Target, a bacterial peptidase C39 domain-containing protein: MLEPVVQEEATGCGIASVANILGKTYSEMKAVANAMGIHAPDKSLWSDTQYVRRMLSSAGVKTSADETPFESWEALPNLALLSIKHHQEEGKDYWHWVVFKRVGGQPFVLDSASYLPSNIRQDFDAMQPKWFIEVENA

Starting design, a 64-residue minibinder: GELTLEEFEELDKEIFEKYRAEAKEIIRRGGSQEEIDELDRREKREMRRAYDKLSDEVKRELNQ

In silico complex, binder last:
């Protein structure tokens, strides 16, 4: 049921998160991303929210127009991109992309970080999301 | 010097594996989330330095 993607590049969490949503492997999603000029090592993307929307849109998957401030785990939509591990360096915001998904009413976070013992997380108190992007599919 | 795309891909893989191994060790010894977060930031800085060594021509090819 849940088959989480593990990122295969150091800064590949955005690509991996989209792969989780679209049901692709990391390498399949990387190939799609690179064909559109989206590369994980491109540092201009590390403070940008639009490239994940571009990848989803290319597959016909709609997202909310803006980032919505996180208020509670209970208020999240059934499928969302979340930002965690927020930090600033030299006035720029950076974060780690993860996917929030409810399956049978149960909440899960798909976290692609390659060092995790499990890429399916339910340790909600250990994660402090700042905002989310609702992922809508008809 | 400048890096070719192939040299960059090899360096990218080396950086990725180095930090993955270090992160797993921190987890194994019961290290803190702050240690992991700082390691992630260091990895990103190292990747930035590697990317900056690419020639402008290679960077344009990556952004096609």
């Amino acid at each position: 049921m849940l088959e989480p993607v593990v990122q295969e590049e150091a800064t590949g969490c955005g690509i991996a998160s989209v792969a989780n949503i679209l049901g692709k492997t990391y390498s399949e999603m990387k190939a799609v991303a690179n064909a559109m000029g989206i590369h994980a090592p491109d540092k201009s993307l590390w403070s940008d929210t639009q490239y994940v929307r571009r990848m989803l849109s290319s597959a016909g998957v709609k997202t909310s127009a803006d980032e919505t401030p996180f208020e509670s785990w209970e208020a999240l939509p059934n499928l969302a991109l979340l930002s965690i591990k927020h930090h600033q360096e030299e006035g720029k915001d950076y974060w780690h992309w993860v996917v929030f998904k409810r399956v049978g009413g149960q909440p899960f976070v798909l976290d692609s970080a390659s060092y995790l013992p499990s890429n399916i997380r339910q340790d909600f108190d250990a994660m402090q999301p700042k905002w989310f992007i609702e992922v809508e599919n008809a | 010097g400048e890096l070719t795309l192939e040299e960059f891909e090899e360096l990218d893989k080396e950086i990725f594996e180095k930090y993955r191994a270090e992160a797993k060790e921190i987890i194994r010894r019961g290290g803190s989330q702050e240690e992991i977060d700082e390691l992630d930031r260091r990895e990103k800085r190292e990747m930035r330095r590697a990317y900056d060594k690419l020639s402008d021509e290679v960077k344009r090819e990556l952004n096609q």

The site on the target is built largely from loops, which carry Glu8 to Thr11, His39 to Asp42, Lys85, Ser114 and Tyr115. A helical stretch adds Lys43 and Trp46, and strands supply His87, Glu89 and Tyr94. The binder meets this surface with three helices, mostly the first two.

All structures here are computed, and so is every verdict on whether binding rises, falls or holds; nothing is measured. Each candidate is compared with the baseline, the best design up to that point.

## Candidate 1: K44L

Lys44, on the binder's second helix, only grazes the target's Thr11, Trp46, His87, Tyr94 and Trp95. Swapping in leucine is predicted to make a much stronger binder, and K44L becomes the baseline.

Leu44 settles against the target's Trp46 and Tyr94. These aromatic side chains probably suit a compact hydrophobic partner better than a lysine, whose charge is costly to shield from water.

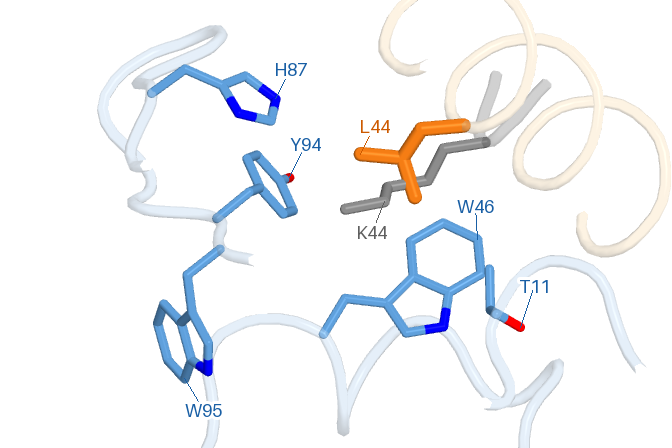
K44L near the target's Thr11, Trp46, His87, Tyr94 and Trp95, with the old side chain gray, the new one orange and target residues blue. These views use one predicted model apiece and draw its polar contacts as dashes; only those that persist from model to model count as bonds in the text.

## Candidate 2: M47L

One turn along, the binder's Met47 rests on the target's Ala10, Thr11 and Trp46. Compared with the baseline, M47L shows essentially no change in predicted affinity, so methionine stays.

Leucine keeps Ala10 and Trp46 but lets go of Thr11. Elsewhere, the binder's Glu43 leaves Ala10, and its Asp12 no longer sits near the like-charged target Glu9. Either hydrophobic residue seems adequate here.

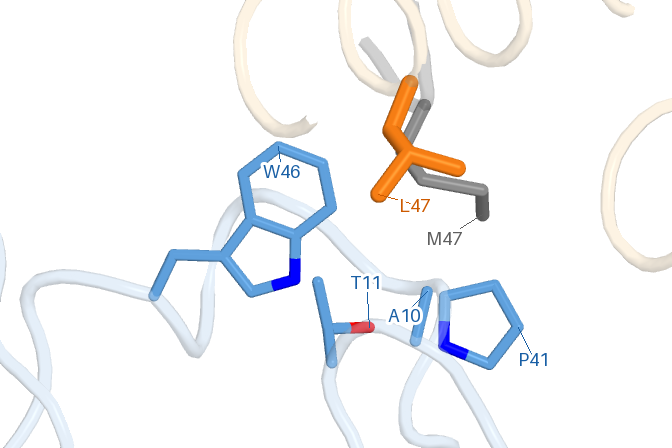
M47L with the target's Ala10, Thr11, Pro41 and Trp46.

## Candidate 3: K53E

Lys53, also on the second helix, has no lasting contact with the target. For K53E, computed affinity is similar to the baseline's, and the mutation is not kept.

Glutamate finds no partner either, which likely explains why reversing the charge matters so little.

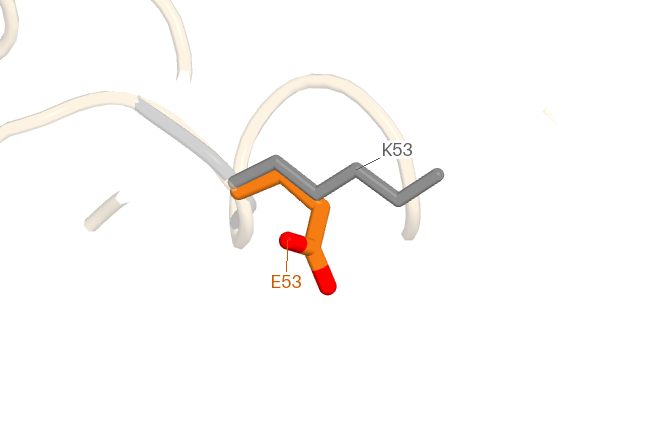
K53E, with no target residue near enough to draw.

## Candidate 4: K24R

On the binder's first helix, Lys24 lies against the target's Tyr115. When K24R is modelled, binding comes out on a par with the baseline, which stands.

Arg24 keeps that contact and hydrogen-bonds to the backbone of the target's Ser114. Meanwhile the binder's Arg20 gives up its own bond to that backbone and leans on Tyr115. One arginine appears simply to take over the other's job.

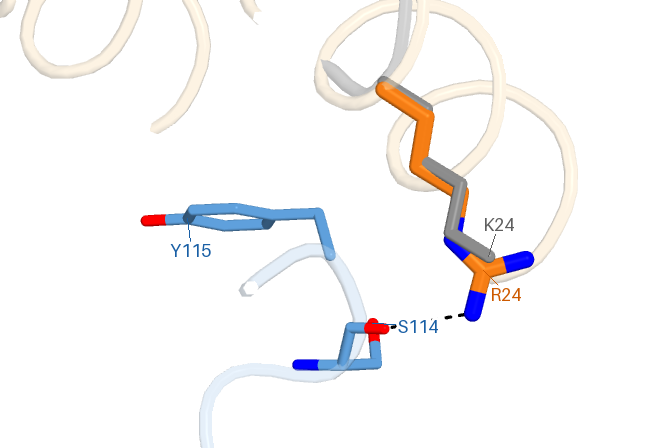
K24R beside the target's Ser114 and Tyr115.

## Candidate 5: L62K

Leu62, on the binder's third helix, touches the target's His39 and forms a backbone hydrogen bond with it. Where L62K is made, predicted affinity is preserved, and the baseline keeps leucine.

Lysine retains both interactions and adds a further hydrogen bond to His39. That bond may be worth little, since water competes for the same polar groups.

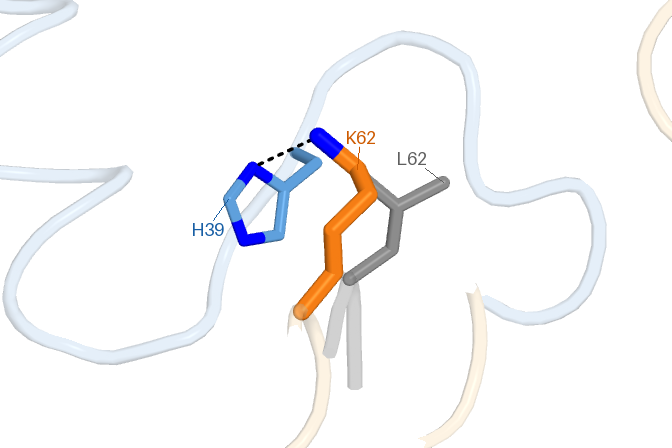
L62K next to the target's His39.

## Candidate 6: E43W

The binder's Glu43 sits against the target's Ala10. Modelled binding strength for E43W is far lower than for the baseline, and the mutation is dropped.

Tryptophan still touches Ala10 and also reaches the target's Tyr115, so the contacts alone do not explain the loss. Its large ring system may be hard to accommodate between these loops.

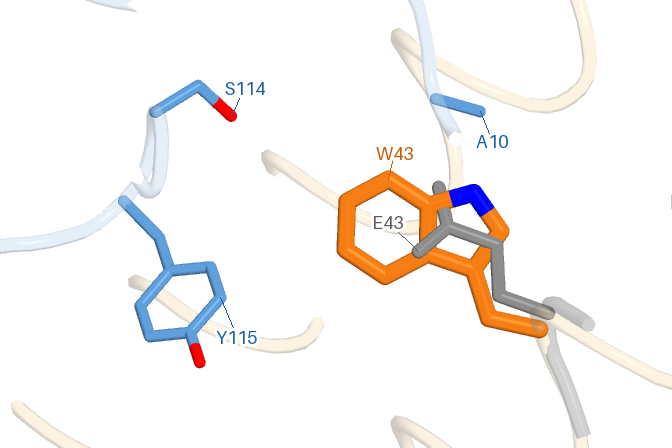
E43W with the target's Ala10, Ser114 and Tyr115.

## Candidate 7: D40E

Asp40, on the second helix, forms a salt bridge with the target's Lys85 and a hydrogen bond with its Tyr115. Swapping in glutamate is expected to leave an equally good binder, so aspartate remains.

Glu40 keeps both bonds and lies more closely along Tyr115. The carboxylate seems to do the work, with some freedom in side-chain length.

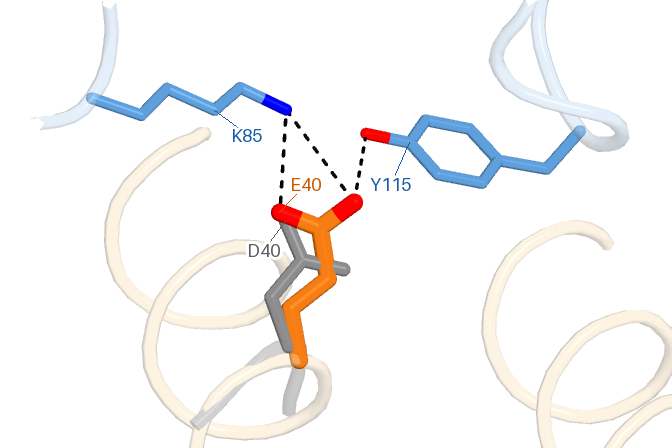
D40E with the target's Lys85 and Tyr115.

## Candidate 8: F16Y

Phe16, on the first helix, nestles against the target loop from Gln7 to Ala10 and against Ser114. Relative to the baseline, F16Y shows a large loss of predicted affinity and is set aside.

Tyrosine hydrogen-bonds to the target's Gln7 backbone and to Ser114, while the binder's Arg20 loses its bond to the Ser114 backbone. Fitting the hydroxyl into a snug space may cost more than the new bonds repay.

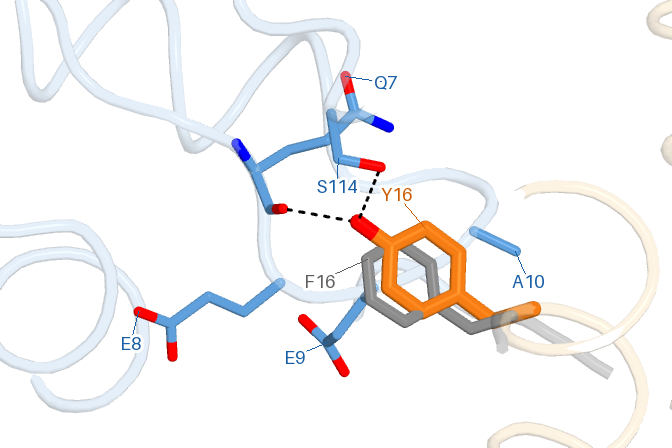
F16Y among the target's Gln7, Glu8, Glu9, Ala10 and Ser114.

## Candidate 9: L44F

The binder's Leu44 contacts the target's Trp46 and Tyr94. With L44F, computed affinity is much lower than the baseline's, and leucine is retained.

Phenylalanine meets the same aromatic residues, but the binder's Arg48 loses its contact with Trp46 and its hydrogen bond to Tyr94. The bulkier, rigid ring plausibly crowds its neighbor out.

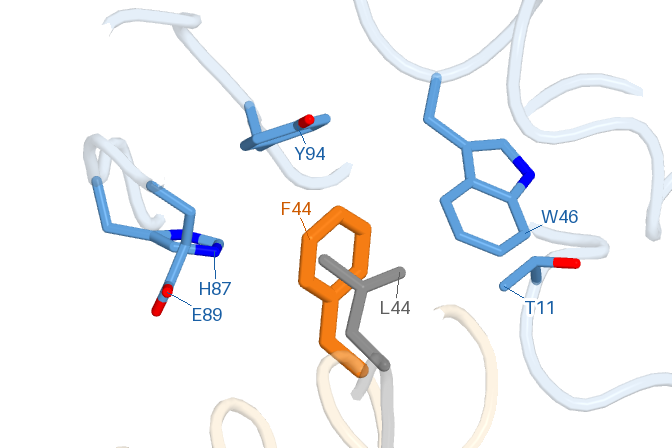
L44F with the target's Thr11, Trp46, His87, Glu89 and Tyr94.

## Candidate 10: Y51R

Tyr51, late in the second helix, lies across the target's Asp42 and Lys43. Modelling Y51R gives a steep loss of binding relative to the baseline, so it goes no further.

The prediction does not place this variant reliably, leaving no new contacts to interpret. One possibility is that a flexible, charged arginine cannot replace the ring's flat surface, especially beside the positive Lys43.

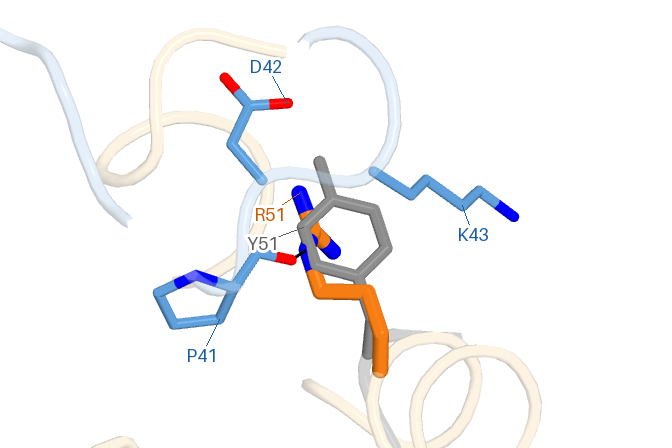
Y51R with the target's Pro41, Asp42 and Lys43.

## Candidate 11: L44M

This mutation again replaces the binder's Leu44, seated against the target's Trp46 and Tyr94. Where L44M is made, predicted affinity drops, and leucine holds its place.

Methionine keeps both partners and adds the target's His87, while the binder's Asp40 gains contact with Tyr115. Those additions do not account for the decline, but methionine's flexibility may make it costlier to fix in place. Together with lysine and phenylalanine, it suggests that this spot selects for shape as well as hydrophobicity.

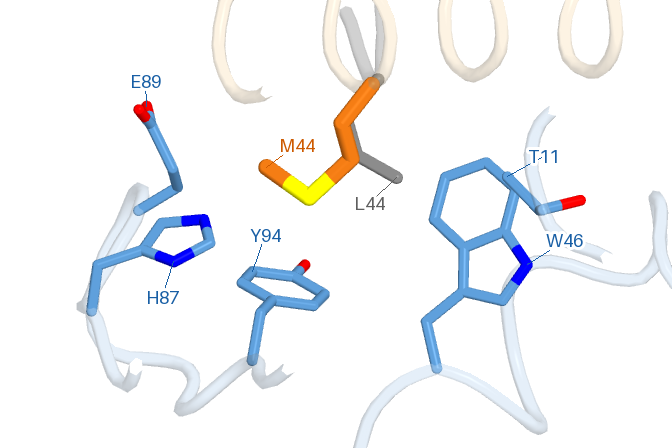
L44M with the target's Thr11, Trp46, His87, Glu89 and Tyr94.

## Candidate 12: N63K

Asn63, near the binder's C-terminus, only brushes the target's Gly37 and Asp42. Computed binding strength for N63K is higher than for the baseline, and the new baseline carries both K44L and N63K.

Lys63 forms a salt bridge with the target's Asp42 and a hydrogen bond with its Ser44. Greater reach and a positive charge probably let it engage an acid that asparagine hardly uses.

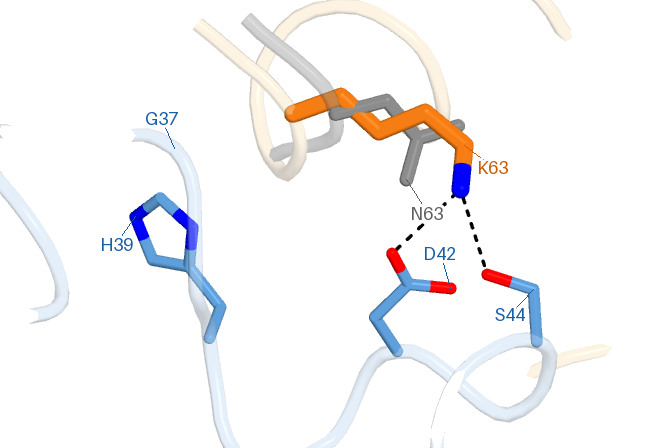
N63K with the target's Gly37, His39, Asp42 and Ser44.

## Candidate 13: D40E

With Lys63 in place, the binder's Asp40 still bonds to the target's Lys85 and Tyr115. Swapping in glutamate is predicted to leave binding about as strong, and the baseline is unchanged.

Glu40 again preserves both bonds and rests against Tyr115. Farther off, the binder's Tyr51 picks up the target's Pro41, and Lys63 loses its bond to Ser44. The two acids look interchangeable in both backgrounds.

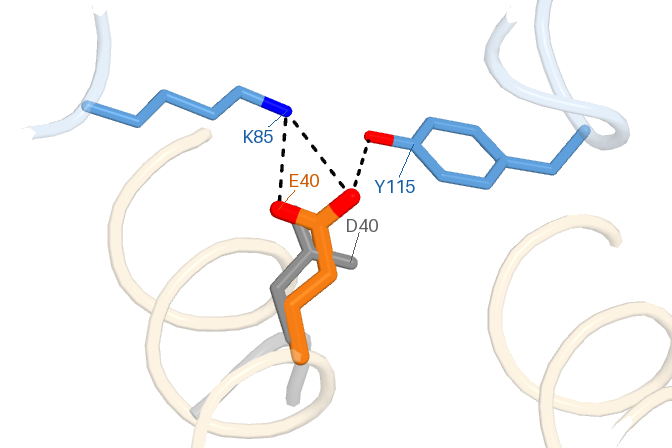
D40E in the Lys63 background, with the target's Lys85 and Tyr115.

## Candidate 14: D37Q

The binder's Asp37 also forms a salt bridge with the target's Lys85. Compared with the baseline, D37Q shows no real change in modelled affinity and is not adopted.

Glutamine makes only glancing contact with Lys85. The lost bridge may be dispensable because the binder's Asp40 already pairs with that lysine.

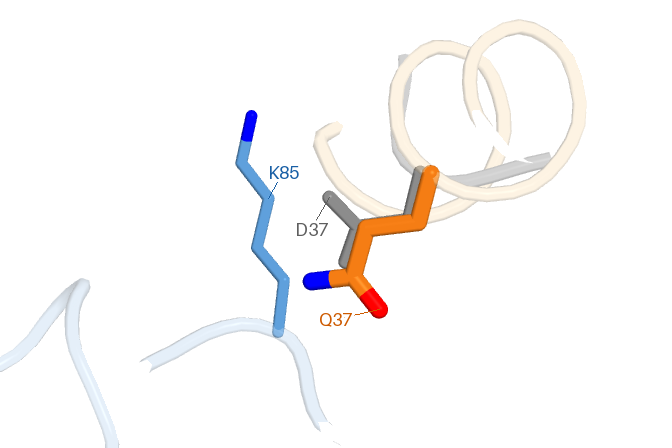
D37Q near the target's Lys85.

## Candidate 15: Y51F

The binder's Tyr51 still covers the target's Asp42 and Lys43. For Y51F, predicted affinity is similar to the baseline's, so tyrosine stays.

Phenylalanine keeps those contacts and adds the target's Pro41. Set beside Y51R, this suggests that the ring matters more than the hydroxyl. The binder's Lys63 also loses its bonds to Asp42 and Ser44, so either the new contact compensates or those bonds are not the whole reason lysine helps.

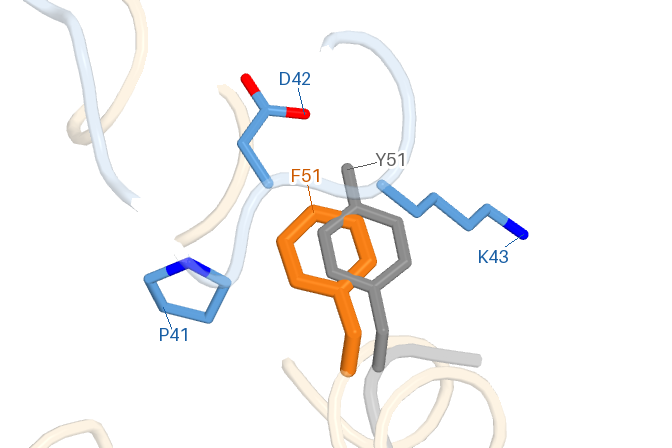
Y51F with the target's Pro41, Asp42 and Lys43.

## Candidate 16: R41K

Arg41, on the second helix, leans on the target's His87. When R41K is modelled, binding matches the baseline, and arginine is kept.

Lysine touches His87 too, so either long, basic side chain appears to serve.

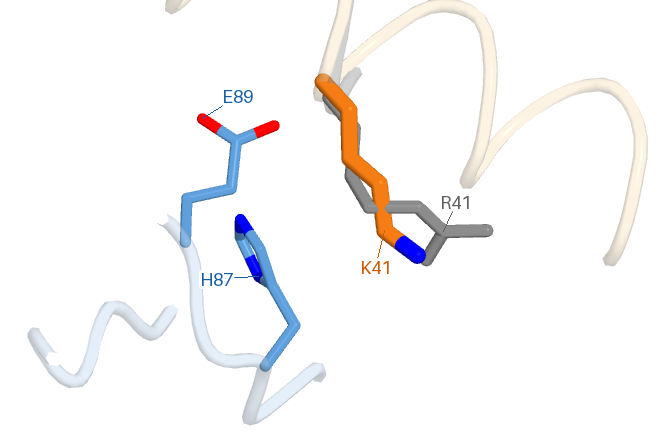
R41K with the target's His87 and Glu89.

## What the predictions favor

The best design carries K44L and N63K. It is predicted to bind far better than the starting design, and its interface is modelled with confidence.

Final design: GELTLEEFEELDKEIFEKYRAEAKEIIRRGGSQEEIDELDRRELREMRRAYDKLSDEVKRELKQ

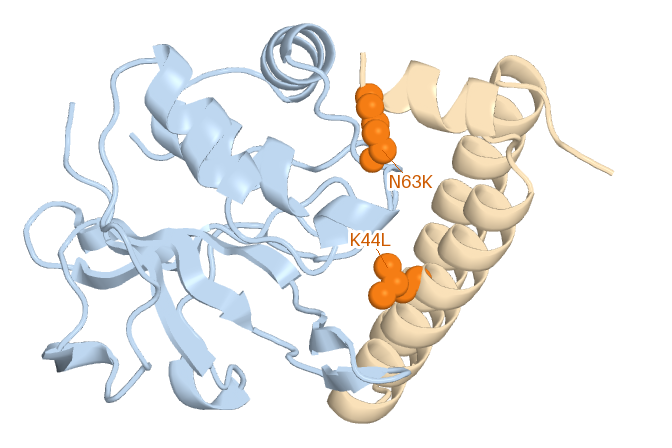
The final complex, with the target pale blue, the binder pale orange and the side chains that differ from the start as orange spheres.

The predictions favor well-fitted hydrophobic side chains at the heart of the interface. Binder position 44 wants leucine against the target's Trp46 and Tyr94. Position 16 prefers phenylalanine against the target's Glu8 to Ala10 and Ser114. Position 51 takes either tyrosine or phenylalanine over the target's Asp42 and Lys43, and position 47 accepts methionine or leucine beside Ala10 and Trp46.

Around these, the models favor lysine at binder position 63, facing the target's Asp42, and accept either acid at 40, facing Lys85 and Tyr115. Binder positions 24, 37, 41, 53 and 62 tolerate the substitutions tried. The final model also has the binder's Ala23, Ile27 and Ile36 around the target's Tyr115, and salt bridges from Arg45 and Arg48 to the target's Glu89 and from Asp52 to its Lys43, though these binder residues are never varied.

The predictions argue against lysine, phenylalanine or methionine at binder position 44, tryptophan at 43, tyrosine at 16 and arginine at 51. Extra contacts or hydrogen bonds alone do not reliably raise computed affinity. The gains come where a residue that scarcely engages the target gives way to one suited to the surface opposite it.